# Antibody variants against a YdhG-like domain-containing protein

The target is a YdhG-like domain-containing protein from Flavobacteriaceae.

Target sequence: MEHETITNPLYIDVALRRMIKKHLPHLQIRKDDSSGFEAAGTIPTQQGKQKVDGFYFASTVPKPNDCRLYFFPIYTDPSLFENLDPVLRKCLKGKSCFHIKKMDDSLKSSIEAMIDKGISLYKEKGLLTS

Starting antibody Fv, numbered sequentially along each chain: VH: QVQLQESGPGLVAPSQSLSITCTVSGFSLRNFNVNWVRQPPGKGLEWLGMISTRSSTTYNSALKSRLSISKDNSKSQVFLKMNSLHTDDTARYYCARENLGGLDYWGQGTTVTVSS VL: DIVLTQSPASLSASVGETVTITCRASGNILVRLAWYQQKQGKSPQLLVYYAKLLQDGVPSRFSGSGSGTQYSLKINSLQPDDFGSYYCQHISNPRTFGGGTKLEIK

Predicted complex (target, then binder):
């Protein structure tokens, strides 16, 4: 139905949160408010030197001019994401933070595929229940 | 199949405490914030407070000193407690699920009457 | 705390008319605004979230708009089932409701 490109960071954020929530209950939601959104795996584990109740997966943070998608799987296993869609890769600033300024249907699909791959990775590593 | 159901005392005397239980099904309290809202007879909706996925709480500032919200994720229950009741606390009390910037599912509500 | 002022407080309209209800916020709420319909004796139902996104199952004759401090709910081609009360809500901290608008059949 929608052919429109989303350019408002708050609506980009809503779309990203919906994509991540699609994978409930395999993830747990650590934060879901006006300042941001955070999801983690559901199995207690070690992350660095800290014991955590789930391994960090992704966050969204809306900004005045873009929405930041933090996607931890690309940081931990960069070789798994070598063939990332070029438009999406151009959004990547640093090791794991995507700056999304606009999102058409093609970019939306690429982000969904990246998230699905991250979910598969976390399942393979034993980080997600069920 | 998302459902919320409130269960409360019905009639309560002034100065006593109110306890209401919201029992949920079709979703996990670990993944959605839950809000409490009340509606005095013939009046509008008044937000009371919210408990987050991580059990942090926020409250209506005018009522904060009298309110406590807690939950038990394993029992799928959210609890509202209000102390020092007044007759103007008479209202229908709702719990509602928060999703993506809206309260997308509501219980049917339970009426609490504060009267001597 | 953010204060939401709804107007009008009550409105009479006929089936087939188009009506607009407004919600003014005391500060910028960044489109974090929801609209609810409440029919007599029933629980509220979500119509719109993020100012303009329609909840699943809500007819397209409902539409939300606005930004900053000014928001509106428009109902095209009123149906008999649309009569009742409408509330806006700021969905942030705190989650404040507007005073409501009662929509009555003329």
């Amino acid at each position: 139905m929608e052919h429109e490109t989303i350019t408002n960071p708050l609506y980009i954020d809503v779309a990203l949160r919906r994509m991540i929530k699609k994978h409930l209950p395999h993830l747990q939601i650590r934060k879901d408010d006006s300042s941001g959104f955070e999801a983690a795996g559901t199995i207690p584990t070690q992350q660095g030197k800290q014991k955590v109740d789930g391994f960090y997966f992704a966050s969204t943070v809306p900004k005045p001019n873009d929405c930041r998608l933090y996607f931890f799987p690309i940081y931990t296993d960069p070789s798994l994401f070598e063939n990332l869609d070029p438009v999406l890769r151009k959004c990547l600033k640093g090791k794991s933070c995507f700056h999304i300024k606009k999102m058409d249907d093609s970019l939306k699909s690429s982000i969904e595929a990246m998230i699905d791959k991250g979910i598969s990775l976390y399942k393979e590593k034993g980080l997600l229940t069920s | 199949q998302v459902q919320l159901q409130e269960s409360g005392p019905g009639l309560v005397a002034p100065s006593q405490s109110l306890s209401i239980t919201c029992t949920v099904s079709g979703f996990s309290l670990r993944n959605f914030n839950v809000n409490w809202v009340r509606q005095p007879p013939g009046k509008g909706l008044e937000w009371l407070g919210m408990i987050s996925t991580r059990s942090s709480t926020t409250y209506n500032s005018a009522l904060k000193s009298r309110l406590s919200i807690s939950k038990d994720n394993s029992k799928s229950q959210v609890f509202l407690k209000m102390n020092s009741l007044h007759t103007d606390d008479t209202a229908r009390y709702y719990c509602a699920r928060e999703n993506l910037g809206g309260l997308d599912y509501w219980g049917q509500g339970t009426t609490v009457t504060v009267s001597s | 705390d953010i204060v939401l002022t709804q107007s009008p407080a009550s409105l009479s309209a006929s089936v087939g008319e188009t009506v607009t209800i407004t919600c003014r916020a005391s500060g910028n709420i960044l489109v974090r605004l929801a609209w609810y319909q409440q029919k007599q004796g029933k629980s509220p139902q979500l119509l719109v979230y993020y100012a303009k996104l329609l909840q699943d199952g809500v007819p397209s004759r409902f539409s939300g708009s606005g930004s900053g401090t000014q928001y509106s709910l428009k109902i095209n081609s009123l149906q008999p089932d649309d009569f009742g009360s409408y509330y806006c809500q700021h969905i942030s901290n705190p989650r404040t409701f507007g005073g409501g608008t009662k929509l009555e059949i003329k």

All structures and binding outcomes here are computed, and none comes from experiment.

## Heavy-chain R30→Q/N31→L

In CDR-H1, heavy-chain R30 grazes target I29, while N31 packs against target L24 and I29 and hydrogen-bonds to the I29 backbone. Predicted affinity is much lower than for the starting design, which remains the running best. No reliable pose emerges. Leucine cannot form side-chain hydrogen bonds, but either change could be responsible.

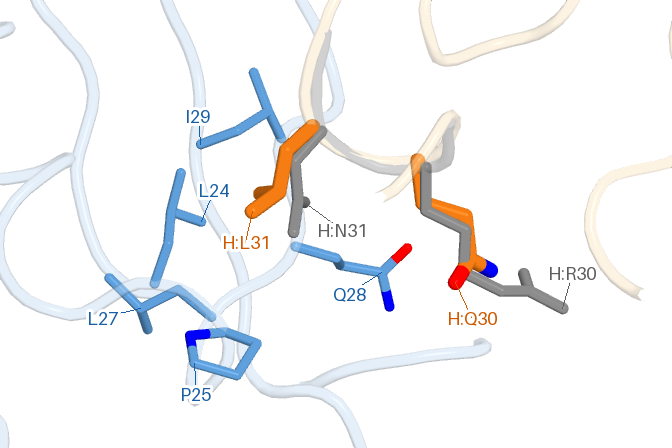
Heavy-chain R30→Q/N31→L laid onto the earlier pose near target L24 and I29, with old side chains gray, new ones orange and target residues blue. Only one of the repeated predictions is pictured each time, with dashes for its possible hydrogen bonds; the discussion ignores those that don't recur across predictions.

## Heavy-chain N31→T/light-chain Y49→F

Heavy-chain N31 contacts target L24 and I29, and light-chain Y49, a framework residue, hydrogen-bonds to target R18. Predicted affinity is essentially unchanged, and the mutant is set aside. T31 still packs on L24, and F49 only brushes target V14 and R18. Both original hydrogen bonds disappear, perhaps offset by a new backbone bond between heavy-chain R30 and target I29.

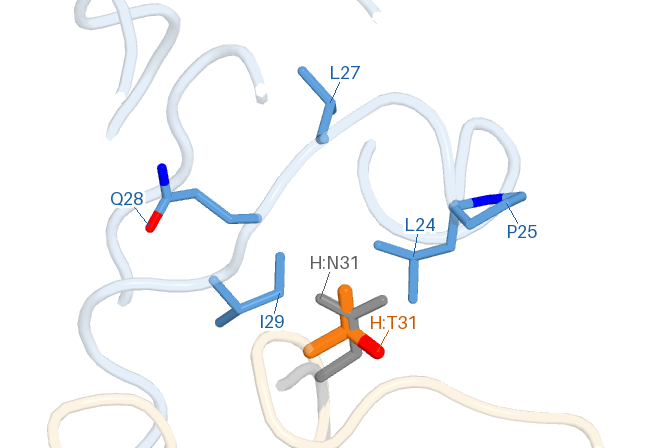
Heavy-chain N31→T beside target L24 and I29.

## Light-chain L30→F/R32→P

In CDR-L1, light-chain L30 lightly touches target L10, and R32 packs on target S34 and hydrogen-bonds to its backbone. This mutant has lower predicted affinity. F30 stays peripheral, P32 makes no stable contact, and light-chain V31 loses its packing on target Y11. Proline lacks a hydrogen-bond donor and may also reshape the loop.

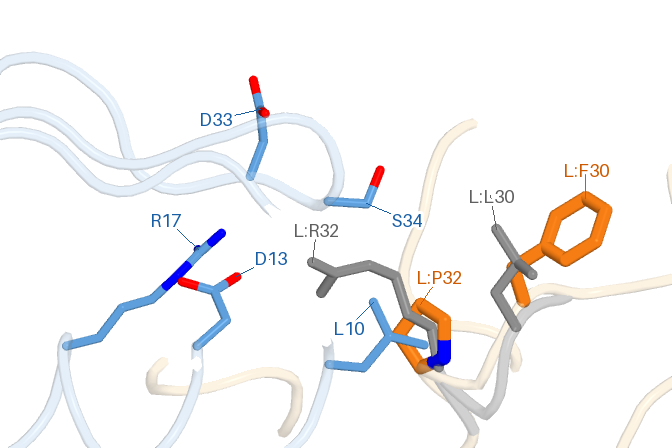
Light-chain L30→F/R32→P near target L10 and S34.

## Light-chain S92→P

Light-chain S92, in CDR-L3, makes only glancing contact with target S34. Proline leaves predicted affinity about level and is not retained. Its contact is equally slight, which probably explains the tolerance. A salt bridge appears between light-chain D56 and target R18 without evident benefit.

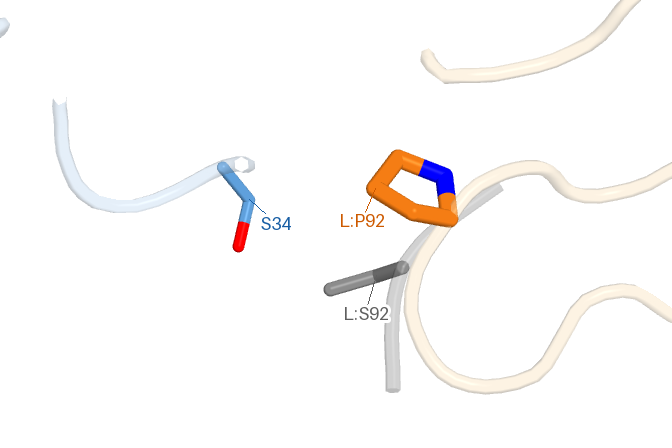
Light-chain S92→P beside target S34.

## Heavy-chain T53→D

Heavy-chain T53, in CDR-H2, hydrogen-bonds to the backbone of target I29, a strand residue. With aspartate, predicted affinity is far lower, and the complex has no dependable pose. A plausible reason is that the carboxylate cannot donate a hydrogen bond as a hydroxyl does, and is costly to bury against backbone.

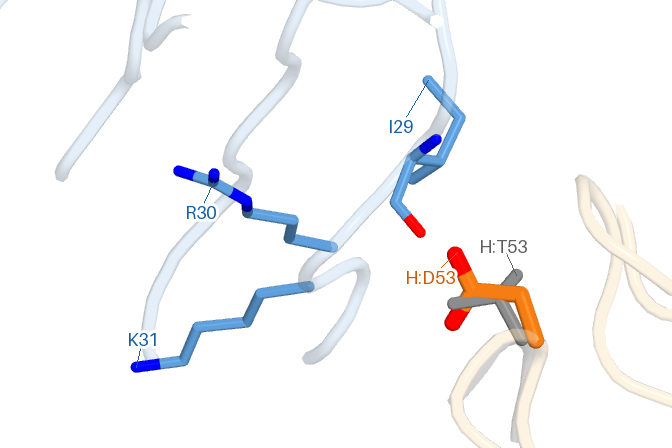
Heavy-chain T53→D laid onto the earlier pose beside target I29, R30 and K31.

## Heavy-chain L100→I/light-chain Y50→D

Heavy-chain L100, in CDR-H3, packs on target R18. Light-chain Y50, in CDR-L2, packs on target Y11 and V14 and makes a backbone hydrogen bond to Y11. Predicted affinity is much lower, with no trustworthy pose. Aspartate puts charge in place of an aromatic packing surface, and isoleucine branches closer to the backbone than leucine. Either could disturb the fit against this helical surface.

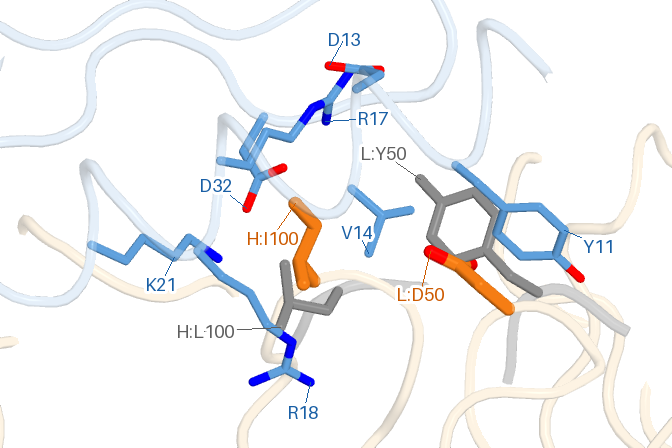
Heavy-chain L100→I/light-chain Y50→D near target Y11, V14 and R18.

## Light-chain R32→P

This change, now made alone, replaces the arginine that packs on target S34 and bonds to its backbone. Predicted affinity is again lower. P32 packs on target L10, while light-chain V31 trades target Y11 for S34. Proline is thus enough to incur a penalty without L30→F, probably by removing the hydrogen bond and displacing its neighbor.

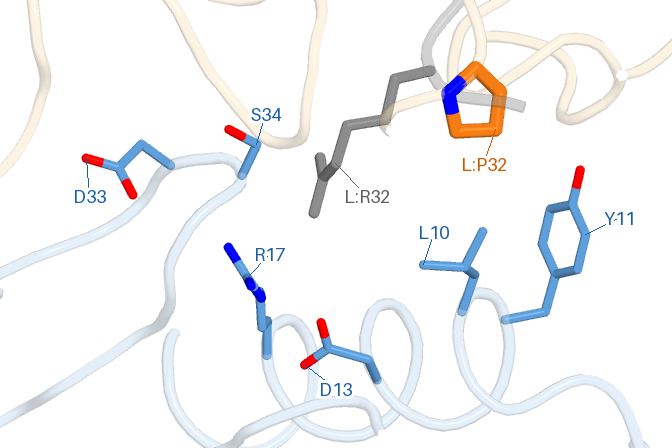
Light-chain R32→P near target L10, Y11 and S34.

## Heavy-chain L100→P

Heavy-chain L100 rests against target R18. Proline gives far lower predicted affinity, and the antibody cannot be placed with confidence. The ring has less reach than leucine and constrains the backbone, so it may spoil both the packing and the shape of CDR-H3.

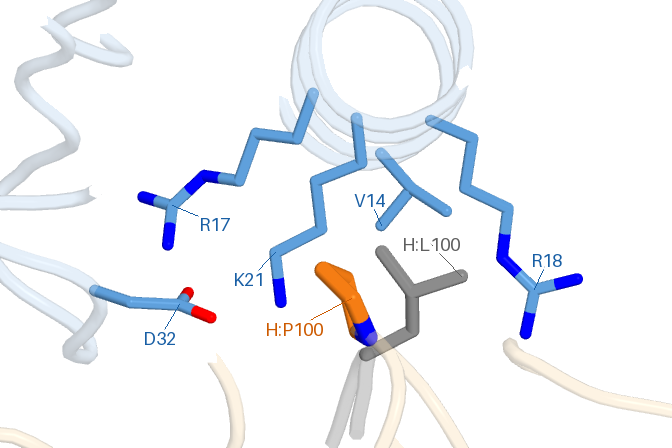
Heavy-chain L100→P near target R17, R18 and K21.

## Heavy-chain N31→V/T53→L

Heavy-chain N31 and T53 both hydrogen-bond to the backbone of target I29. Predicted affinity is much lower for the pair, and no reliable pose forms. Two nonpolar side chains may leave that backbone without polar partners, although their separate effects are unresolved.

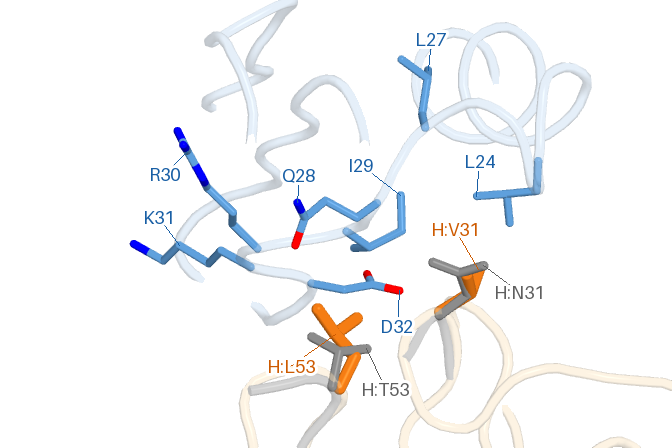
Heavy-chain N31→V/T53→L laid onto the earlier pose near target L24, I29 and R30.

## Light-chain L30→I/V31→I

Light-chain L30 skims target L10, and V31 packs on target L10 and Y11. Predicted affinity holds roughly steady, so the running best stands. The isoleucines reproduce the original contacts, as might be expected of conservative hydrophobic changes.

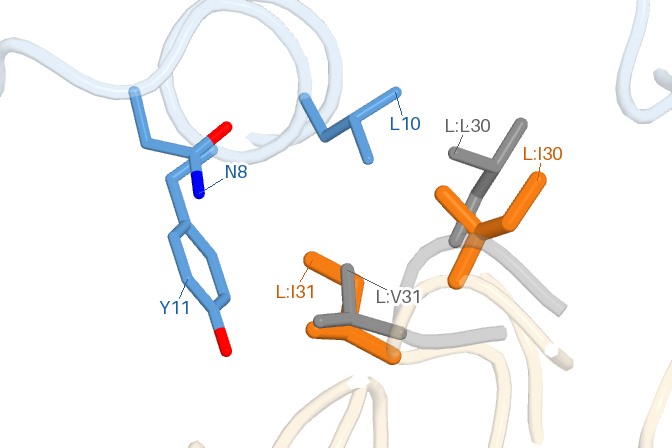
Light-chain L30→I/V31→I near target L10 and Y11.

## Light-chain V31→W

Light-chain V31 lies against target L10 and Y11. Tryptophan makes little difference to predicted affinity and is not adopted. It keeps that packing and also reaches target N8. The site appears to have room for a large hydrophobic residue without rewarding the extra surface.

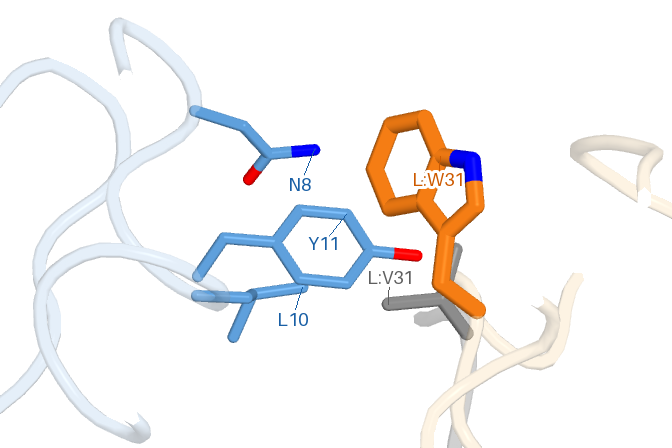
Light-chain V31→W beside target N8, L10 and Y11.

## Heavy-chain F32→R/light-chain Y50→L

Heavy-chain F32, in CDR-H1, packs on target L24, and light-chain Y50 covers target Y11 and V14. The mutant's predicted affinity is far lower. The pose shifts, and heavy-chain R32 forms a salt bridge with target D32 but sits near the like charge of target K21. Light-chain L50 keeps Y11 and loses V14.

Heavy-chain N99 also loses its hydrogen bond to target K21, and heavy-chain N31 and R54 lose packing on target L24 and R30, respectively. The salt bridge and some new packing elsewhere apparently cannot compensate, though neither change can be singled out.

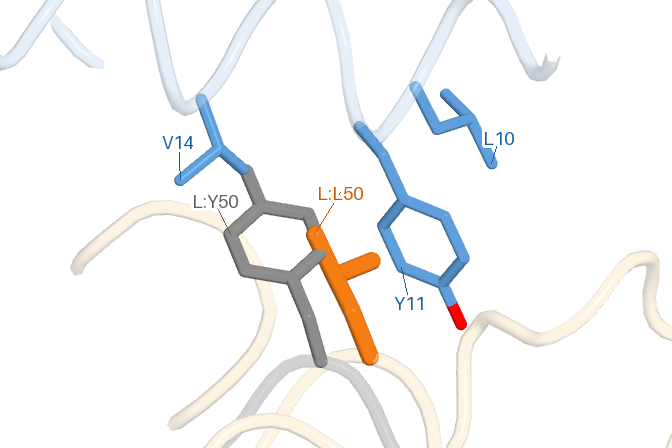
Light-chain Y50→L near target L10, Y11 and V14.

## Heavy-chain L100→W/light-chain L30→M

Heavy-chain L100 packs on target R18, whereas light-chain L30 hardly contacts target L10. Predicted affinity is much lower, and the pose is uncertain. Position 100 is the likelier cause, since every mutant altering it fares badly, suggesting a need for leucine's particular shape. The methionine is not tested separately.

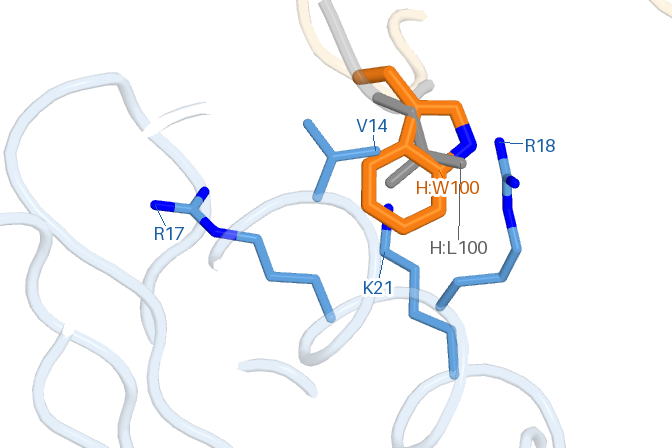
Heavy-chain L100→W near target V14, R17, R18 and K21.

## Heavy-chain N31→S/R54→L

Heavy-chain N31 contacts target L24 and I29. Heavy-chain R54, in CDR-H2, hydrogen-bonds to target Q28 and packs on target R30, bringing positive charges together. Predicted affinity is higher, and this mutant becomes the running best.

S31 preserves the asparagine's packing and hydrogen bond, while L54 packs on target R30 without the repulsion or the Q28 bond. Heavy-chain R30 gains a backbone bond with target I29 and a salt bridge with target D53, and heavy-chain T53 now bonds to the target R30 backbone. Closer pairing with the strand may explain the gain, which belongs to the two changes jointly.

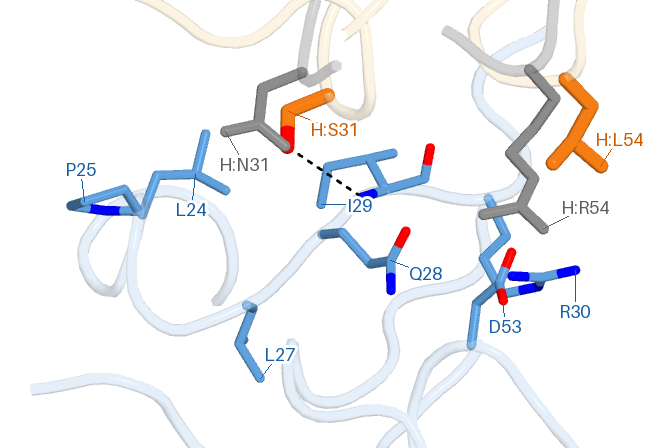
Heavy-chain N31→S/R54→L near target L24, I29, R30 and D53.

## Heavy-chain T53→H

In the running best, heavy-chain T53 packs on target I29 and hydrogen-bonds to the backbone of target I29 and R30. Histidine yields much lower predicted affinity and is dropped. It keeps the I29 contacts but loses the R30 bond. Heavy-chain R30 and S31 lose their bonds to I29, and the salt bridge to target D53 disappears. Together with the aspartate and leucine mutants, this suggests that the site needs a small, neutral hydroxyl side chain.

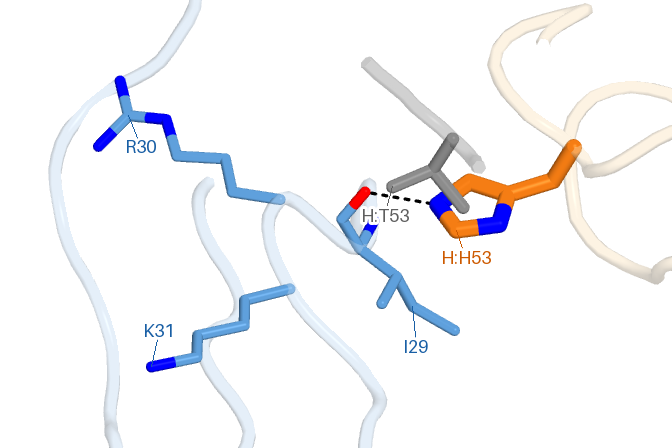
Heavy-chain T53→H beside target I29, R30 and K31.

## Light-chain Y49→N

Light-chain Y49 hydrogen-bonds to target R18. With asparagine, predicted affinity is higher, and the change joins heavy-chain N31→S/R54→L in the running best. N49 has no persistent target contact, and heavy-chain S31 loses its hydrogen bond and packing with target I29, so the contacts do not explain the gain. As the phenylalanine mutant also suggests, the bond to R18 seems dispensable.

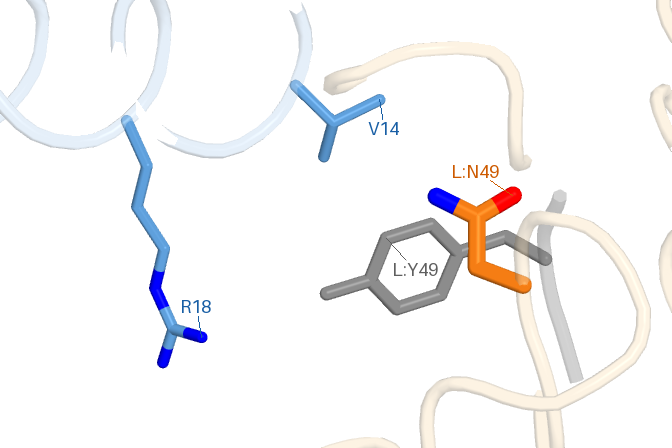
Light-chain Y49→N near target V14 and R18.

## Heavy-chain L54→R

Heavy-chain L54 packs on target R30, and this change restores the starting residue. Predicted affinity is higher, making this the running best. Arginine keeps the packing and again approaches the like charge of target R30, but it now forms a salt bridge with target D53, which probably outweighs the repulsion. This casts doubt on charge relief as the source of the earlier N31→S/R54→L gain.

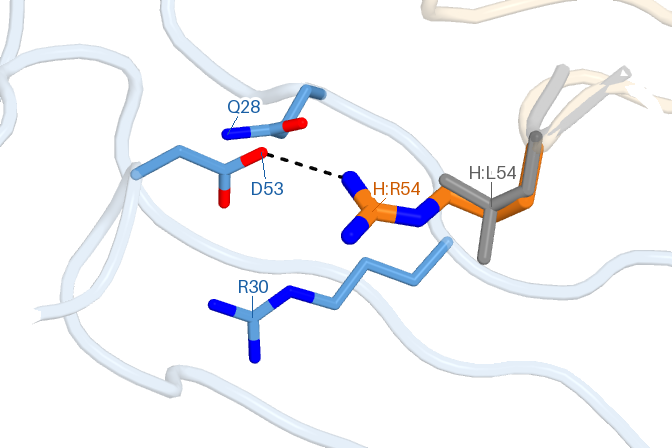
Heavy-chain L54→R near target Q28, R30 and D53.

## What the predictions favor

The best design overall carries heavy-chain N31→S and light-chain Y49→N, with heavy-chain R54 restored. Its predicted affinity is much higher than the starting design's, and its interface is modelled with confidence.

Final sequence: VH: QVQLQESGPGLVAPSQSLSITCTVSGFSLRSFNVNWVRQPPGKGLEWLGMISTRSSTTYNSALKSRLSISKDNSKSQVFLKMNSLHTDDTARYYCARENLGGLDYWGQGTTVTVSS VL: DIVLTQSPASLSASVGETVTITCRASGNILVRLAWYQQKQGKSPQLLVNYAKLLQDGVPSRFSGSGSGTQYSLKINSLQPDDFGSYYCQHISNPRTFGGGTKLEIK

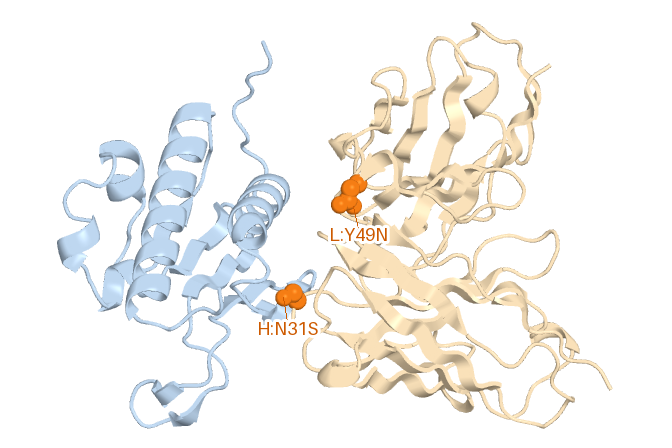
The final complex, with the target pale blue, the antibody pale orange and side chains that differ from the start as orange spheres.

Along the target's strand, the predictions favor compact polar residues. Heavy-chain T53 bonds to the target I29 backbone, as does the backbone of heavy-chain R30. Heavy-chain S31 packs on target L24 alongside heavy-chain F32 and now bonds to the target L27 backbone. Arginine suits heavy-chain position 54 when it can reach target D53.

On the helical surface, the favored contacts are largely hydrophobic and aromatic. Heavy-chain L100 packs on target R17 and R18, beside the hydrogen bond from heavy-chain N99 to target K21. Light-chain Y50, K52 and L53 gather around target Y11, and light-chain position 31 accepts small or large hydrophobic residues against target L10 and Y11. Nearby, light-chain R32 holds the target S34 backbone, while light-chain position 49 does better with asparagine and needs no direct contact.

The predictions argue against charge or bulk at heavy-chain position 53 and proline at heavy-chain position 100 or light-chain position 32. On the weaker evidence of paired changes, they also discourage nonpolar residues at heavy-chain position 31, other replacements of heavy-chain L100, and loss of the aromatic rings at heavy-chain F32 and light-chain Y50.